Engineer: The starting design is a 68-residue minibinder: EDEPEESLRKLFQFLLEKFKEFYESLEKLFEKLKDNASEDEIEKIFKASLKIKMKAFKEAFEEFNKDQ
Its target is eukaryotic translation initiation factor 4E from Histomonas meleagridis: MESTNETKLFRPWNFWYIIPDRSTNIDANWRDFLHSLCSIESVEDIWSTLNAIEPAHKLPKGCRYYVFKKGVLPLWEDRSNINGYEISIEHQISGSKKANVTERWIDVILACLGETLTQSKLVNGIEFSVRAQNYKIGIWTAPCEEEEVQSISADLKKLTNWQSEVKVIQIKNK

The predicted pose of the binder on its target:
Amino acid sequence: MESTNETKLFRPWNFWYIIPDRSTNIDANWRDFLHSLCSIESVEDIWSTLNAIEPAHKLPKGCRYYVFKKGVLPLWEDRSNINGYEISIEHQISGSKKANVTERWIDVILACLGETLTQSKLVNGIEFSVRAQNYKIGIWTAPCEEEEVQSISADLKKLTNWQSEVKVIQIKNK
Amino acid sequence: EDEPEESLRKLFQFLLEKFKEFYESLEKLFEKLKDNASEDEIEKIFKASLKIKMKAFKEAFEEFNKDQ
Repeated sequence: MESTNETKLFRPWNFWYIIPDRSTNIDANWRDFLHSLCSIESVEDIWSTLNAIEPAHKLPKGCRYYVFKKGVLPLWEDRSNINGYEISIEHQISGSKKANVTERWIDVILACLGETLTQSKLVNGIEFSVRAQNYKIGIWTAPCEEEEVQSISADLKKLTNWQSEVKVIQIKNK
Repeated sequence: EDEPEESLRKLFQFLLEKFKEFYESLEKLFEKLKDNASEDEIEKIFKASLKIKMKAFKEAFEEFNKDQ
């Protein structure tokens, strides 16, 4: 008999990924590439997921990971995200400097799930994405004030210790 | 007292502090290596670092479970 004595997180989350297929469907909706991997509801869940997924630094260009509150889609048109903010920081993809991105992504995941961010209740989710020349780590928030955005920005910069400037974009459905 | 929320917060705070120490050590190593290490050597160091990080996660969580 198996007893599941899992340690529940503060709230349930979902882990998502995107693997775009640009060679076969040029008109594809981004939703077509968005896949739910698993629910993250306990400490055991995130430990198991981190051991099972491809390390972030090895993801191909165009791929993304998301960790979002259960019930919130990692899409700009989701009602929880509209008029919130995407707060992000980038790091150049280079052979000699790509090394820390996986561990920085893990640190951001743990800060999010452990609700140690200064404004943790405003955080809807987090993103890792591989852009053409940069890795990007982002925090998506509910609507909030500039001071709260600045606080989250400072947390993200401290967690990653990346030298680039934090970028803030308000999430709009058009 | 018997606040699971406070105990859980302490676990994550401990993990993040521990991981910061690993990051600082790794940064110093790569500063010393600079351009003297091959891509294969760099990848091996990161695989080892990640394994150490995940082991530290497991150990901290096992200790947390003993205290609950």
How does the binder sit?

Analyst: Its two helices lie across a hydrophobic patch around the target's Val43, Trp47 and Leu110, bordered by the acidic Glu103 and Asp107. All structures and binding effects here are computed, not measured. Each candidate is compared with the template, the best design so far.

Engineer: What does changing the binder's Met54 to Val do, on helix 2?

Analyst: It scores far below the template. Met54 rests against the target's Trp47 and Leu50, whereas the valine candidate has no reliable placement. A short, branched side chain probably cannot reach as far.

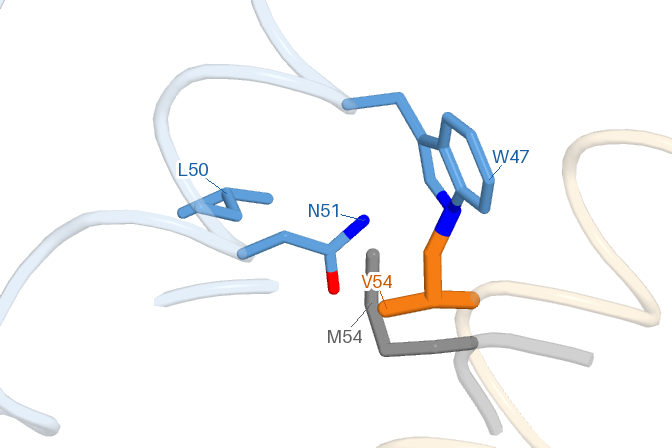
Met54 to Val beside the target's Trp47, Leu50 and Asn51, with the old side chain gray, the new one orange and target residues blue. In every panel, a dashed line is a polar contact in that particular model; the text follows the consensus of the predictions, so the two can differ.

Engineer: And Phe19 to Arg, on helix 1?

Analyst: The modelled interaction gets much weaker. Phe19 lies against the target's Asp107 and Leu110, and with arginine the binding arrangement is uncertain. A charged group may be a poor neighbour for that leucine.

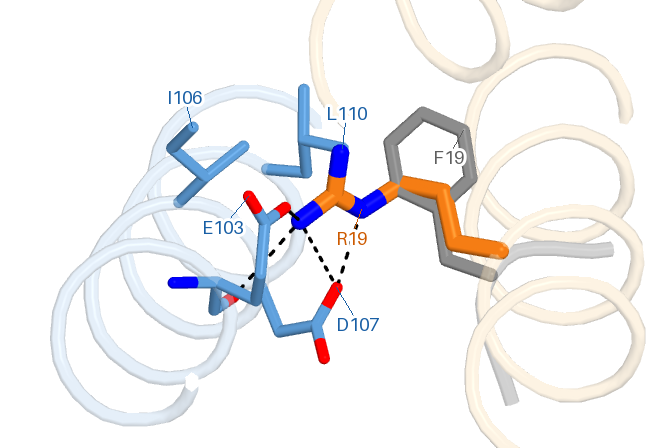
Phe19 to Arg near the target's Glu103, Ile106, Asp107 and Leu110.

Engineer: What about Lys53 to Asn, on helix 2?

Analyst: That is predicted to be very harmful. Lys53 forms salt bridges with the target's Glu103 and Asp107, despite the like-charged Arg104 nearby. Asparagine yields no dependable pose, plausibly because it is short and neutral.

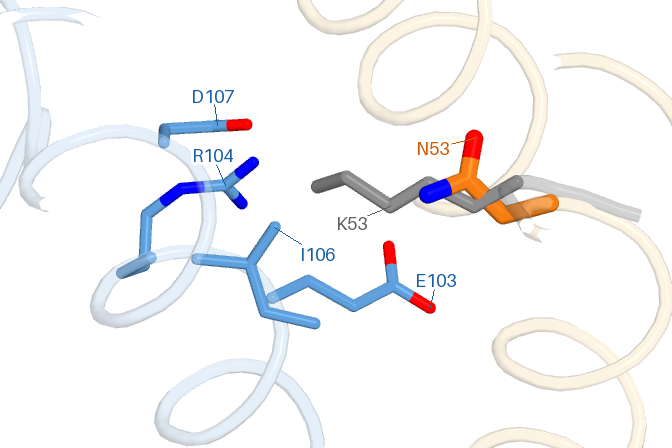
Lys53 to Asn, overlaid on the template's pose, near the target's Glu103, Arg104 and Asp107.

Engineer: How does Tyr23 to Met fare, on helix 1?

Analyst: It is predicted to bind far more weakly. Tyr23 leans on the target's Arg104 and Asn161 and hydrogen-bonds to the latter. Methionine offers neither ring nor hydroxyl, which may be why no convincing pose emerges.

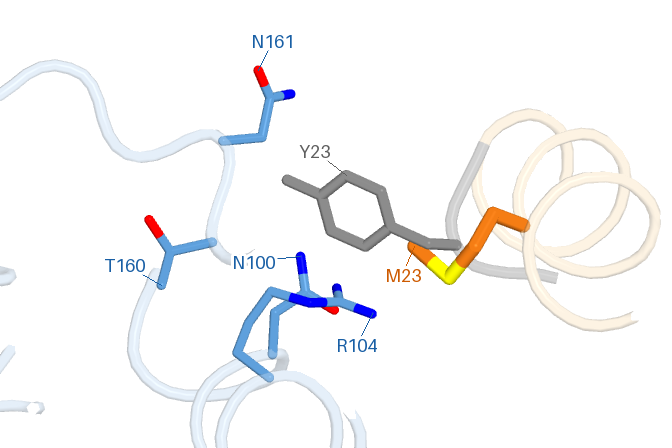
Tyr23 to Met, overlaid on the template's pose, near the target's Arg104 and Asn161.

Engineer: Suppose we change Phe19 to His.

Analyst: It scores below the template, with an uncertain pose. Histidine keeps a ring, but a smaller, more polar one, which presumably covers the target's Leu110 less well.

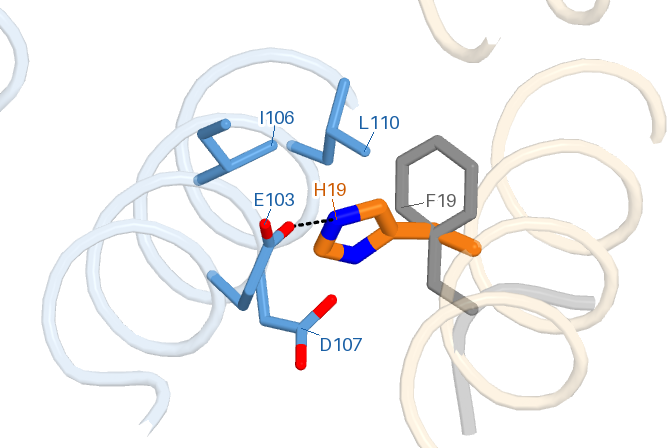
Phe19 to His near the target's Asp107 and Leu110.

Engineer: And Lys58 to Tyr, on helix 2?

Analyst: The modelled interaction weakens sharply, and the binder's placement is unclear. Lys58 lies against the target's Trp47, where a flexible, positive side chain may fit better than a rigid ring.

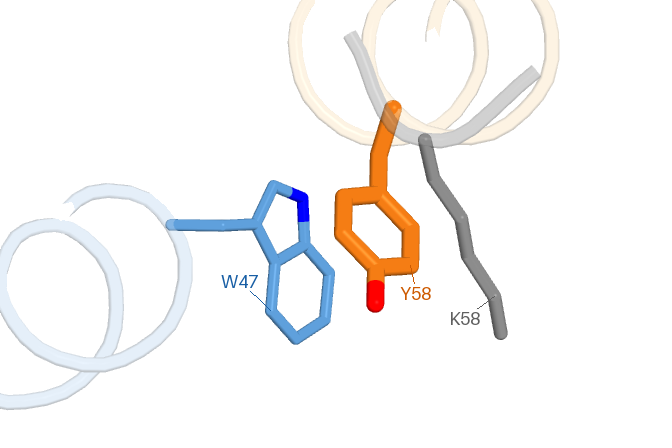
Lys58 to Tyr, overlaid on the template's pose, beside the target's Trp47.

Engineer: What happens with Glu27 to Arg, on helix 1?

Analyst: This candidate scores far below the template and has no trustworthy pose. Glu27 hydrogen-bonds to the target's Asn161. Reversing the charge could disturb that edge, though the bond alone hardly explains so large a drop.

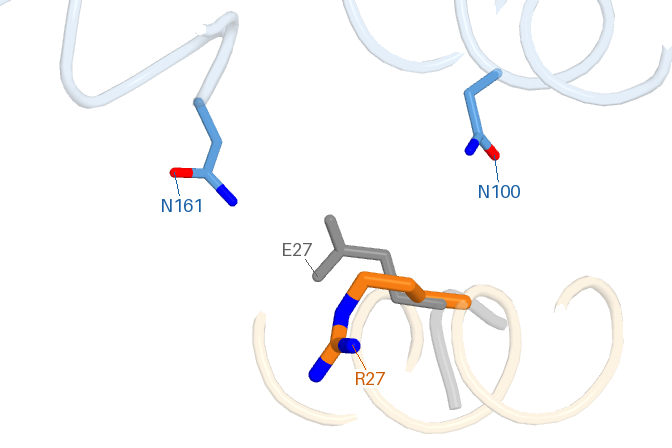
Glu27 to Arg near the target's Asn100 and Asn161.

Engineer: And Glu43 to Tyr, on helix 2?

Analyst: It is predicted to be strongly harmful. Glu43 hydrogen-bonds to the target's His57, while the tyrosine candidate finds no settled position. With the target's Lys58 nearby, an acid may suit this spot better.

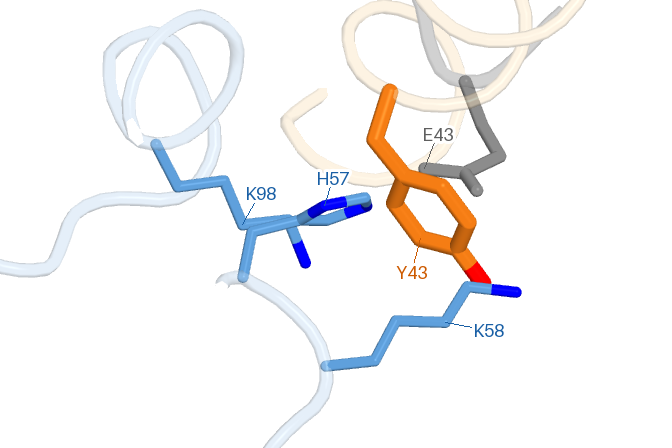
Glu43 to Tyr, overlaid on the template's pose, near the target's His57, Lys58 and Lys98.

Engineer: What about Ile52 to Ala, on the same helix?

Analyst: That scores above the template and replaces it. Neither side chain touches the target consistently, and the binder's Glu27 even loses its bond to the target's Asn161, so contacts don't explain the gain. Alanine's preference for helices might contribute.

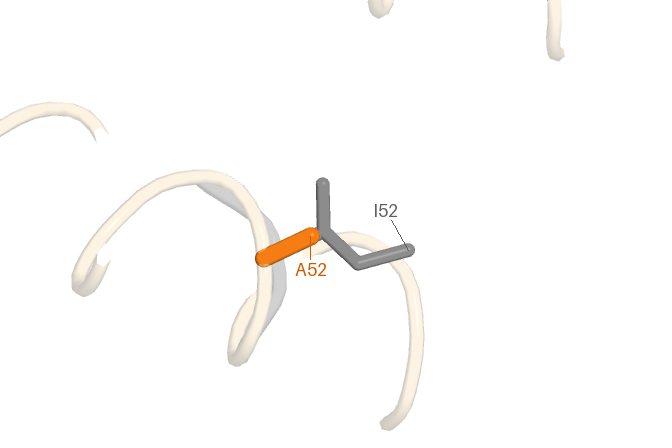
Ile52 to Ala, with no target residue close enough to draw.

Engineer: With Ala52 in place, what does Asn65 to Lys do, at the end of helix 2?

Analyst: It is predicted to bind much more tightly and becomes the template. Asn65 hydrogen-bonds to the target's Thr7, Glu44 and Asn5 backbone, whereas lysine only grazes Thr7 and Glu44.

Elsewhere, the binder's Phe12, Lys53 and Phe61 gain packing on the target's Ile46, Ile106 and Thr7, respectively. Other contacts go, including Phe12's with the target's Leu113. Releasing the helix end may let the binder settle better, but that is an inference.

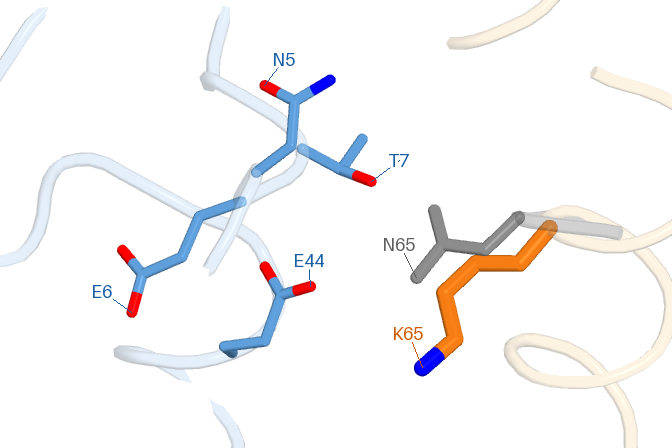
Asn65 to Lys near the target's Asn5, Thr7 and Glu44.

Engineer: How about Phe61 to Tyr, one turn earlier?

Analyst: The modelled interaction gets weaker. Tyrosine keeps phenylalanine's packing on the target's Thr7, Val43 and Glu44 and adds hydrogen bonds to Thr7. However, the binder's Phe46 changes partners, and its Tyr23 loses the target's Asn161. The local gain may come at the cost of fit elsewhere.

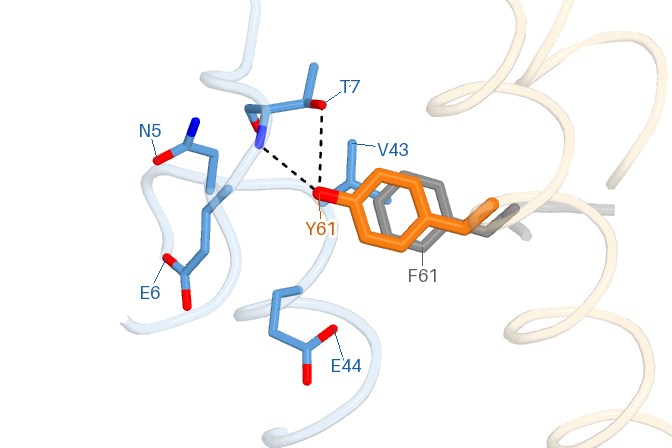
Phe61 to Tyr near the target's Thr7, Val43 and Glu44.

Engineer: And Gln13 to Asn, on helix 1?

Analyst: It scores far below the template, with no reliable pose. Gln13 only brushes the target's Thr116, so contacts say little about why. Asparagine's poorer fit in helices is one possibility.

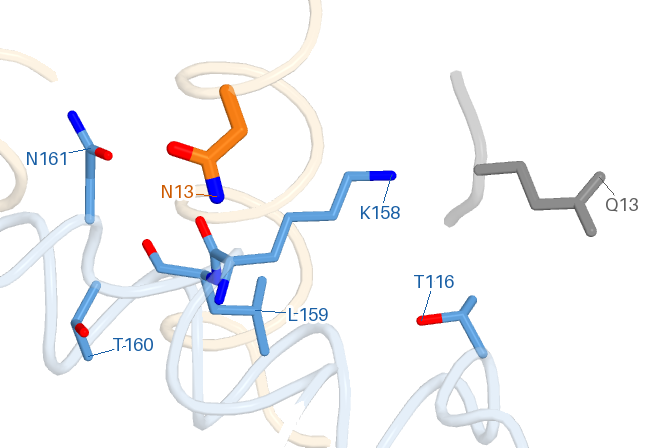
Gln13 to Asn, overlaid on the template's pose, near the target's Thr116 and Leu159.

Engineer: What does Lys53 to His give?

Analyst: Much weaker predicted binding, and an uncertain placement. The template's lysine touches the target's Ile106 while pairing with Glu103 and Asp107. Histidine, shorter and mostly uncharged, probably cannot do both.

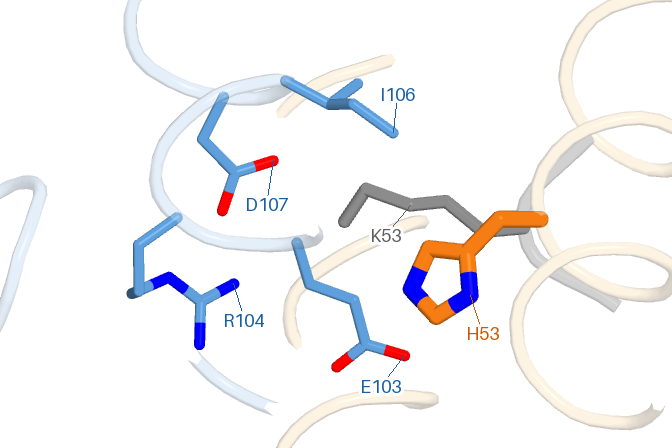
Lys53 to His near the target's Glu103, Ile106 and Asp107.

Engineer: And Phe12 to Gln, on helix 1?

Analyst: This substitution is predicted to be very harmful. Phe12 nestles among the target's Leu9, Val43, Ile46, Leu110 and Gly114. Glutamine gives no convincing pose, likely because a polar amide suits that oily pocket badly.

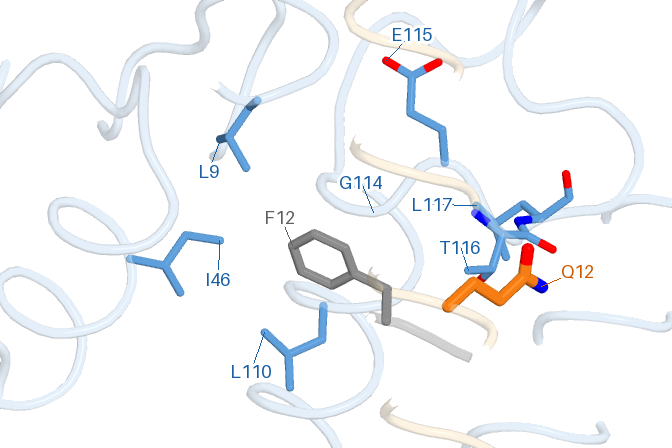
Phe12 to Gln, overlaid on the template's pose, near the target's Leu9, Ile46 and Leu110.

Engineer: What about Phe12 to Tyr?

Analyst: It scores far below the template. The binder adopts a different pose, with tyrosine out of the pocket and just skimming the target's Thr116. The pocket seems unable to accommodate even an added hydroxyl.

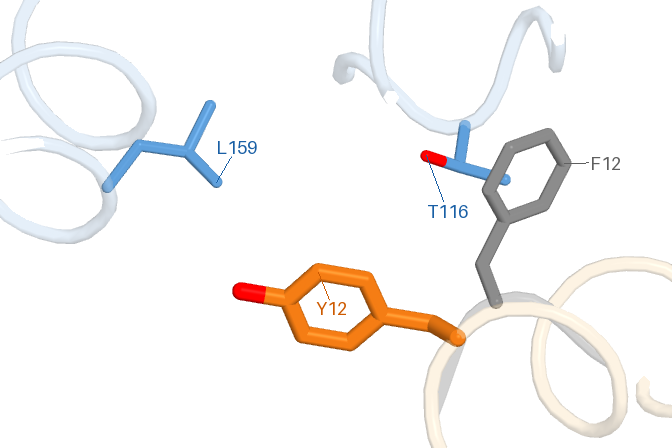
Phe12 to Tyr, with the old binder overlaid on the new pose, near the target's Thr116 and Leu159.

Engineer: How does Phe19 to Arg fare on the current template?

Analyst: The modelled interaction again gets much weaker. This time arginine forms salt bridges with the target's Glu103 and Asp107 and touches Ile106. But phenylalanine's contact with Leu110 goes, and the binder's Tyr23 loses the target's Asn161. Nonpolar packing appears to matter more here than extra charge pairs.

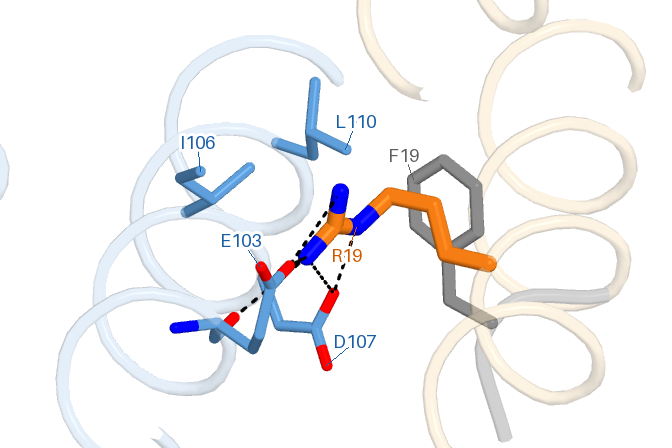
Phe19 to Arg on the current template, near the target's Glu103, Asp107 and Leu110.

Engineer: And Lys53 to Ala?

Analyst: It is predicted to bind far more weakly, with no dependable pose. Like asparagine and histidine, alanine lacks the length and steady positive charge that apparently suit the target's Glu103 and Asp107.

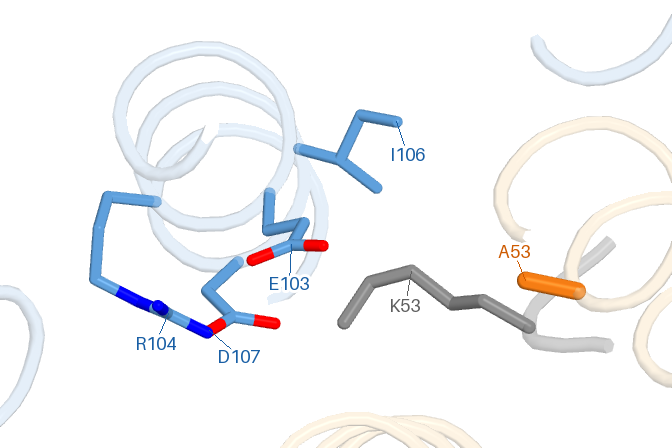
Lys53 to Ala near the target's Glu103, Arg104 and Asp107.

Engineer: Which design comes out best?

Analyst: The one carrying Ile52 to Ala and Asn65 to Lys. It scores far above the start, and its interface is predicted with confidence.
Its sequence is: EDEPEESLRKLFQFLLEKFKEFYESLEKLFEKLKDNASEDEIEKIFKASLKAKMKAFKEAFEEFKKDQ

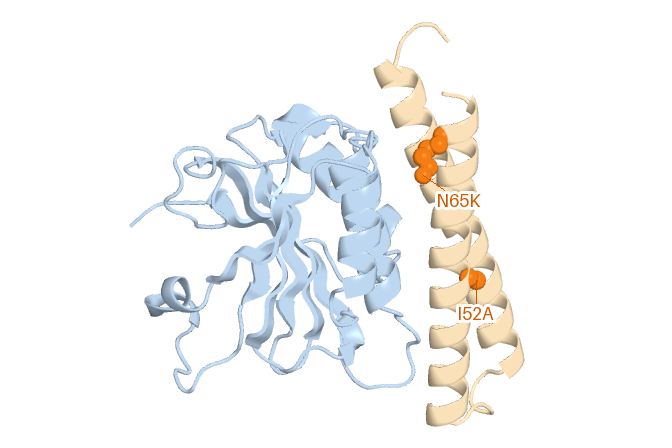
The final complex, with the target pale blue, the binder pale orange and the changed side chains as orange spheres.

Engineer: So what does this target want from a binder?

Analyst: The predictions favor nonpolar side chains over its hydrophobic patch: the binder's Phe12 in the pocket, Phe19 on Leu110, Met54 on Trp47 and Phe61 on Val43. The binder's Leu16 and Phe57 also cover this patch, though neither is varied.

Around the rim, they favor the binder's long, positive Lys53 at the acidic pair, Tyr23 against Asn161 and Lys58 on Trp47, along with keeping Gln13, Glu27 and Glu43. Ala52 and Lys65 are preferred despite little direct contact. The predictions argue against making the core phenylalanines more polar, shortening Lys53 or Met54, and adding hydrogen bonds or salt bridges at the expense of the overall fit.